Interviewer: The target is an acyltransferase from Gammaproteobacteria, possibly one domain of it: MKDQPATSEGVVLGNDVWVGANAVILDGVNIGSHSIVAAGAVVTKSFPAYSIIAGNPAKRIKDRRKYPLASFHLEDQKSGLKYHFDMTFNSHISCHDGVHITGWVLHEKLSSLVIRSNSTSTELSMNKERPDVVSAFFQTSDDRQTYLKCGFEHTLQLSDIYSIFIETSEKLIHIADIILDEMVNEEPK

The starting design is a 67-residue minibinder: MLTLEEAKKLIEEEVEEYVKNSKAGYTVDEEPVFTVEEEDGKKYLVGDNPFGSKNGILLVRFKVEID

Predicted structure:
């Protein structure tokens, strides 16, 4: 689709962009709709919609919409713990949709996945087969069968904060926090 | 314990592995933002990594203890 001239210079501002006093936006920069350029910013590169942009050189310091945040605590590799969490959500939908998490956990002494918030505590057993995962980590058929059900899925409700732990026979390992702020509706006006 | 440089490399590797293993179709469109935090007398390198998709942005943070 791009038969555009390579010689175009100038600044492209999306709809509803606010530019603070004495901000400088260099030639060739595109700023997406609904963004804010802070006063005195020197914008040297393009930024997507819904950006708060500040500094010299300017950086995107915040999305104007609230993001869900997943914070993972990386452990020493000697723990024997391997895992992956896959998350899906829609940041443009009202707050009744949750965040669907799927994933897998591998540990010799795994007991459960524990998900806690201020109001709830949920204990999940790994009950989804993940032949793709065990094929990647194990060579023998016996090991692959032993760990085959290493997967899980769960839905977290919005507007809460969750701590995620791996419960083993010996200890409870805090691996992640999932922070689900209120979603910002993209209503006109 | 990891040095600052080792922790930064570890987080950068974890970002790549996270995207590679994700079935949600996330991409890394922006550079990570690194900060050093202290908590309970321990120091941490924190990398904030916005992952984009057709459904919006997930902010993925990796936190690792440093010396």

Where does it sit?

Designer: Its third strand pairs with the target's backbone from P68 to L74. Its first helix lies against target F72, L74 and H84, and its loops reach D86 through S91. All structures and binding effects here are computed, not measured.

Interviewer: Does mutating the binder with K23Q/V46L/N55S reduce its hold?

Designer: No, the predicted hold becomes firmer, so this becomes the parent, the design to build on. Loop residue Q23 keeps the backbone hydrogen bond to target D86 without putting a positive charge near target R130, plausibly easing repulsion. As the pose shifts, S55 trades packing on target F89 and a backbone bond with S91 for a bond to F89's backbone. L46 makes no lasting contact. No mutation can be credited alone.

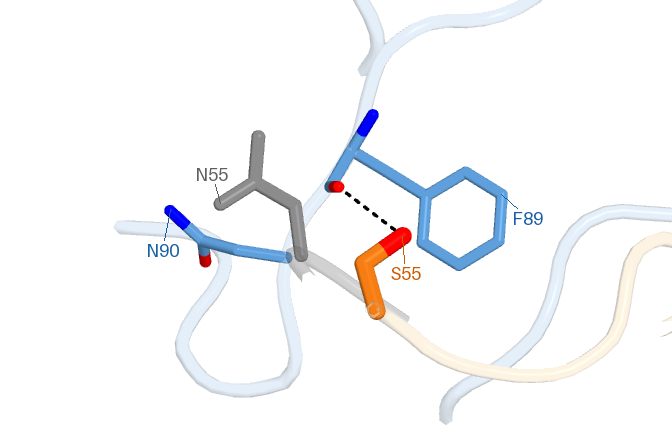
N55S near target F89 and N90, with the old side chain gray, the new orange and target residues blue. Here and below, any dashes link polar atoms that lie close in one sampled model; the text counts only contacts that most of the models share.

Interviewer: Does Y18F/E37G strengthen binding?

Designer: No, predicted binding gets weaker. Helix residue Y18 rests on target F72 and H84 and hydrogen-bonds to F85's backbone. Phenylalanine lacks the hydroxyl and only grazes all three. Position 37 is off the interface, though glycine may loosen its strand.

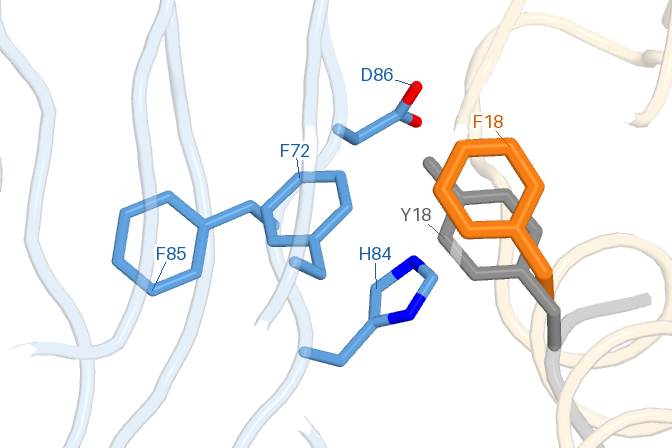
Y18F with target F72, H84, F85 and D86.

Interviewer: Is E14D/E37D bad news?

Designer: Yes, predicted binding suffers badly, and no reliable pose emerges. E14 lies against target L74. Aspartate is shorter and less suited to helices or strands, so either mutation could be responsible.

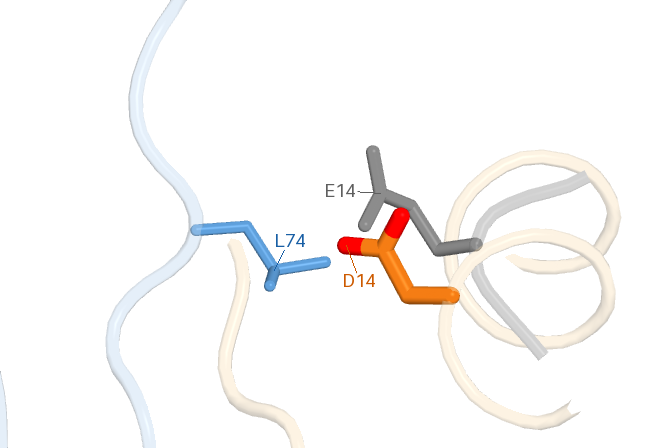
E14D with target L74.

Interviewer: Should E30Y/K63E be avoided?

Designer: Yes, expected binding drops sharply, with no trustworthy placement. Loop residue E30 has no steady contact in this parent, while K63 pairs with target F72 and L74 through its backbone. Reversing the charge at 63 may hurt, but these contacts don't explain the loss.

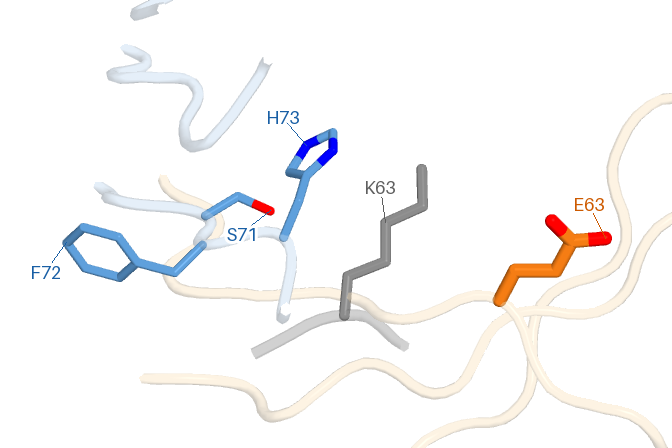
K63E overlaid on the parent's pose, with target S71, F72 and H73.

Interviewer: Does the Y18Q/N49Y candidate gain or lose affinity?

Designer: It loses predicted affinity. Q18 still bonds to target F85's backbone but leaves F72 and H84 for M87. The pose shifts, and binder residues 21 to 23 lose their contacts with target H84 and D86. Y49 has no steady contact, so I suspect the missing ring at 18.

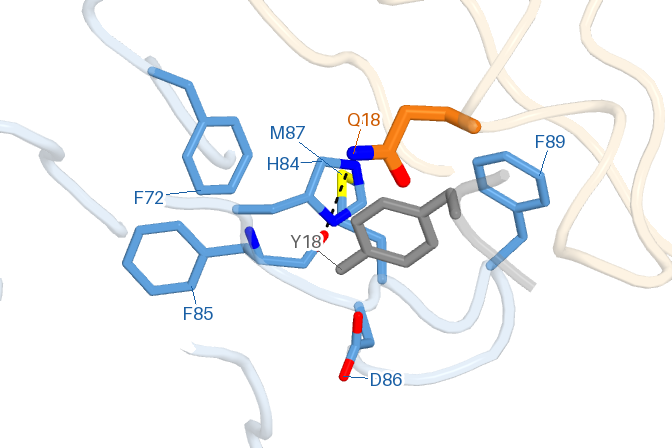
Y18Q with target F72, H84, F85, D86, M87 and F89.

Interviewer: Does E14K/K63R loosen the hold?

Designer: No, the modelled hold tightens, making this the parent. The pose shifts, with K14 still against target L74, as a long side chain allows. R63 keeps the strand pairing and adds packing on target H73. Either the added contact or the charge change could help.

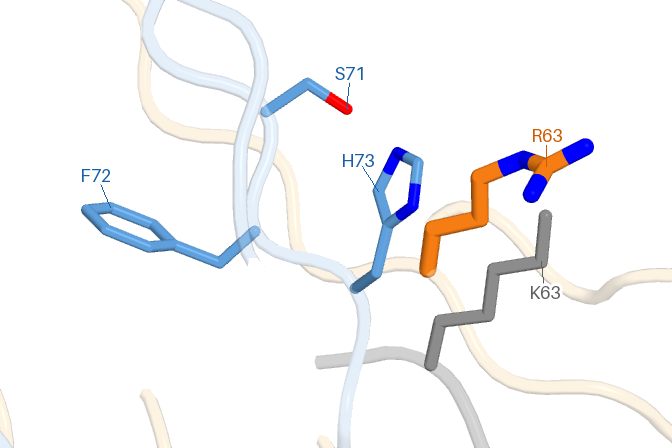
K63R with target S71, F72 and H73.

Interviewer: Does S22D/F62M make binding stronger?

Designer: No, it is predicted to be much weaker. Loop residue S22 hydrogen-bonds to target D86. Aspartate loses that bond and would likely repel D86. M62 still contacts target F72 and L74, but the binder shifts, losing a backbone bond to P68 and packing on H84.

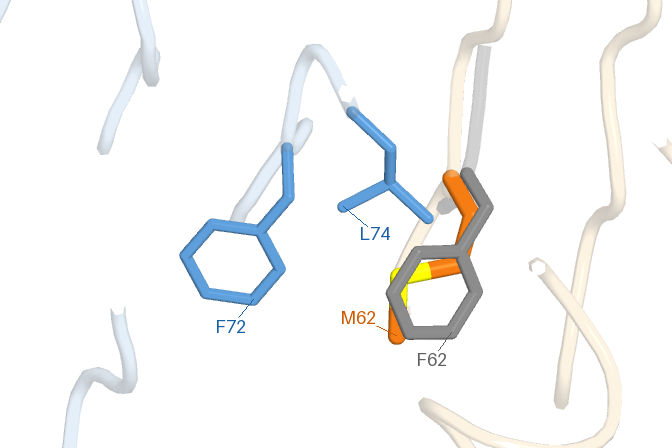
F62M with target F72 and L74.

Interviewer: Does Y26W/I57R spell trouble?

Designer: No, predicted binding rises, and both carry forward in the new parent. In the loop, W26 keeps the hydrogen bond to target M87's backbone, and its larger ring reaches F89. On the third strand, R57 still lies against target Y67 and adds a hydrogen bond to Y50. Both plausibly contribute.

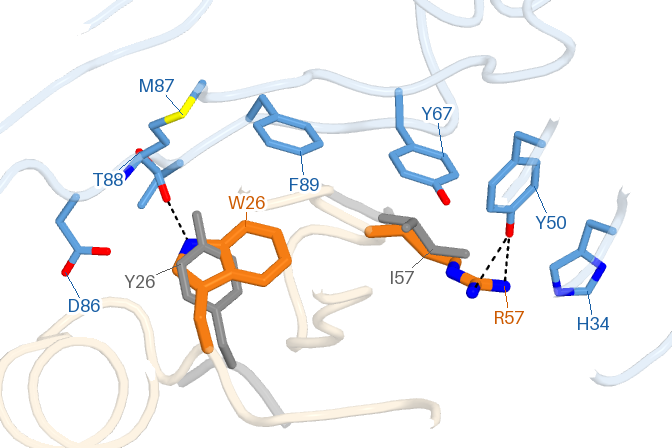
I57R and Y26W, with target residues including Y50, Y67, M87 and F89.

Interviewer: Is A24L/R63Y one to avoid?

Designer: Yes, computed binding drops. In the parent, A24 makes a backbone hydrogen bond to target D86, which leucine replaces with packing on D86 and M87. Y63 keeps the strand pairing and touches more of the target's S71 to H73 stretch. The lost bond or lost positive charge may outweigh that.

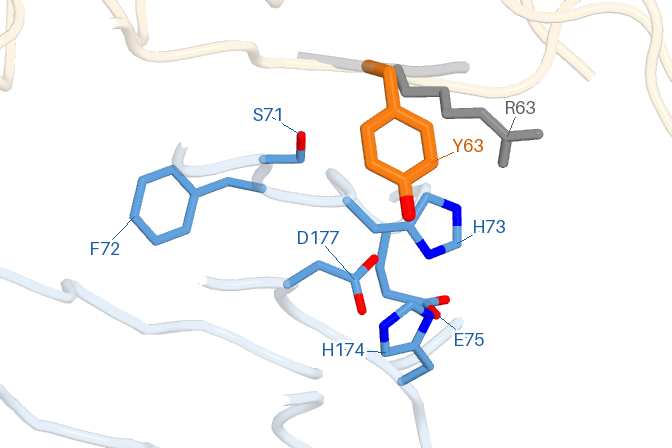
R63Y with target residues including S71, F72, H73 and E75.

Interviewer: Which way does affinity go with V28P/L58I?

Designer: Predicted affinity falls steeply, leaving no credible pose. V28 has no steady target contact, but proline could distort its loop. L58 rests on target P68 and M87, where isoleucine's branching might fit differently. This candidate can't separate the two.

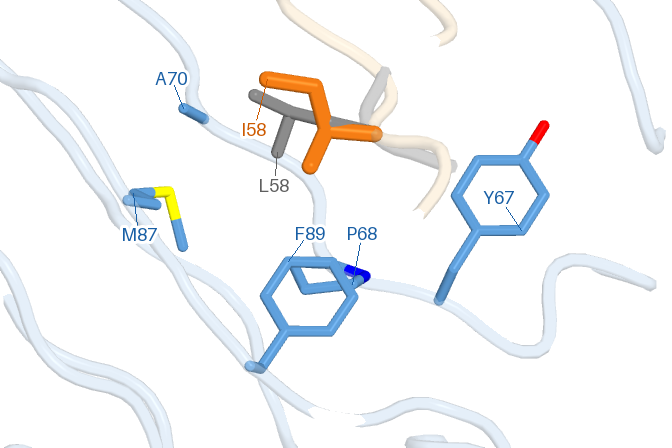
L58I overlaid on the parent's pose, with target Y67, P68, A70, M87 and F89.

Interviewer: Does L10K/E30H weaken the grip?

Designer: Yes, the predicted grip is reduced. Helix residue K10 still touches target L74 and adds a bond to E75's backbone, but puts a charge at a hydrophobic contact. E30 hydrogen-bonds to target H34 in this parent, and histidine loses that. Either could matter.

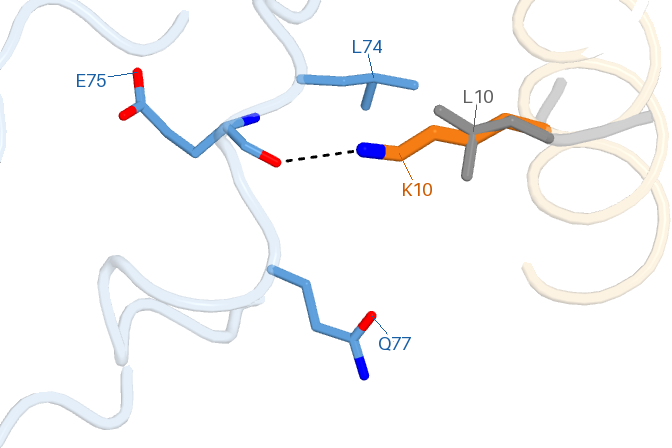
L10K with target L74, E75 and Q77.

Interviewer: Does G56Y/V60F improve binding?

Designer: No, modelled binding gets far weaker. Y56 gains contact with target F89, and F60 sits on F72 as valine does. But the pose shifts, and binder N21, S22 and A24 lose their contacts with target H84 and D86. The added bulk probably displaces them.

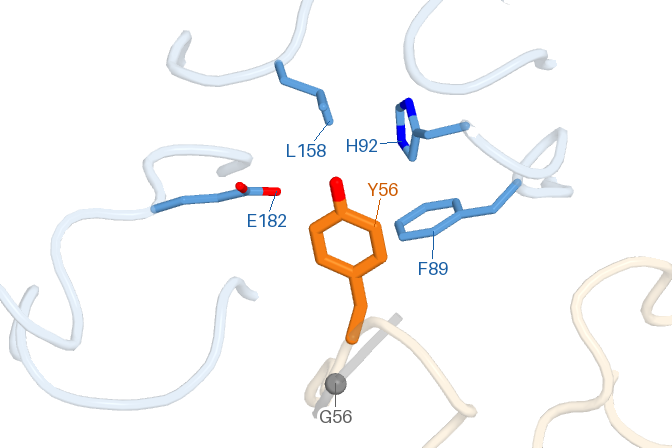
G56Y, with the parent overlaid on the new pose, and target F89, H92, L158 and E182.

Interviewer: Is Q23E/D48W/F62T bad news?

Designer: Yes, predicted binding suffers greatly. E23 gains a salt bridge with target R130, and strand residue W48 reaches target A38, A54 and I61. However, T62 loses target F72, and in the shifted pose binder L10 leaves target L74. I infer that the new contacts can't repay the lost hydrophobic packing.

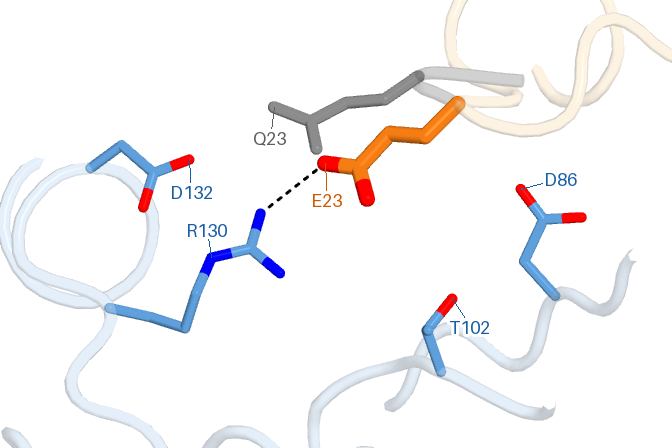
Q23E with target D86, T102, R130 and D132.

Interviewer: Should L58I/D67Q be avoided?

Designer: Not necessarily; it's about neutral in the predictions, and the parent stays. I58 covers target P68 and M87 as leucine does, and the binder's last residue stays off the interface. That points to proline as the likelier problem in V28P/L58I.

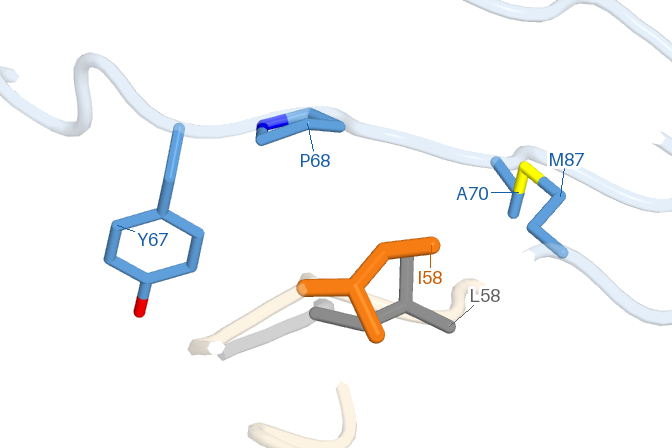
L58I with target Y67, P68, A70 and M87.

Interviewer: Does S22D/R61K gain or lose affinity?

Designer: It loses a great deal of predicted affinity. K61 keeps arginine's strand pairing and its packing on target L69 and S71. D22 again loses the bond to target D86, and neighboring Q23 loses its own. Two poor candidates sharing S22D make it the main suspect.

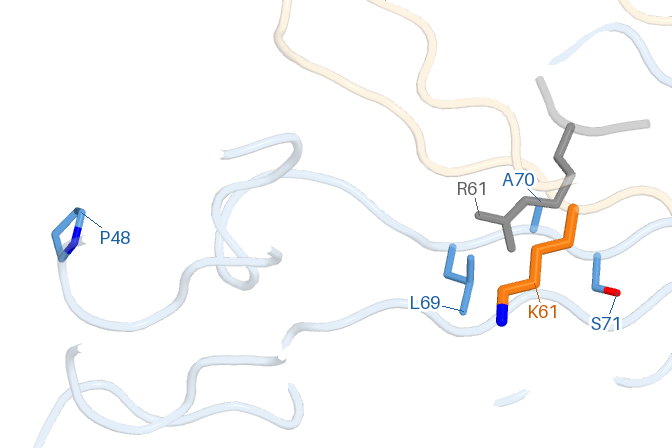
R61K with target P48, L69, A70 and S71.

Interviewer: Does I11V/L58E/R61W reduce the hold?

Designer: Yes, the expected hold falls drastically, with no dependable pose. Helix residue I11 only brushes target L74. E58 would put a charge against hydrophobic target P68 and M87, and W61 would add bulk along the paired strand. Their effects can't be separated.

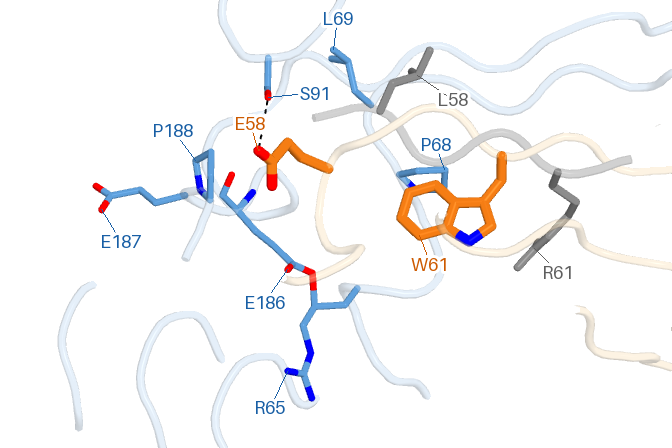
R61W and L58E, with target residues including R65, P68, L69 and S91.

Interviewer: Which design comes out best?

Designer: The one carrying E14K/K23Q/Y26W/V46L/N55S/I57R/K63R, predicted to bind far better than the start, with a confidently modelled interface: MLTLEEAKKLIEEKVEEYVKNSQAGWTVDEEPVFTVEEEDGKKYLLGDNPFGSKSGRLLVRFRVEID

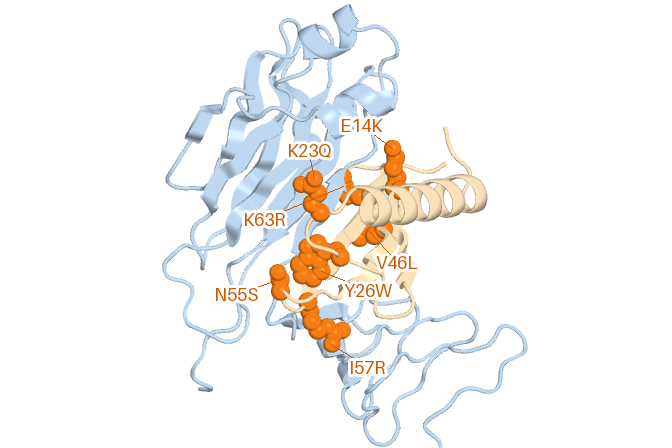
The final complex, target pale blue and binder pale orange, with side chains that differ from the start as orange spheres.

Interviewer: What does this target want from a binder?

Designer: The predictions favor a strand that pairs with target P68 to L74 through binder positions 59, 61 and 63, flanked by hydrophobic side chains: leucine or isoleucine at 58, valine at 60, phenylalanine at 62 and leucine at 10. They favor tyrosine at 18, offering both ring and hydroxyl, and serine at 22, glutamine at 23 and alanine at 24 around target D86. Long, positive side chains at 14, 57 and 63 and tryptophan at 26 belong to the improved candidates, while E30 reaches target H34.

They argue against aspartate at 22, proline at 28, charge at 58 and added bulk at 56 and 60 together, though each was seen only in combination. Above all, they disfavor new contacts that come at the cost of the bonds to target D86 or the packing on F72 and L74.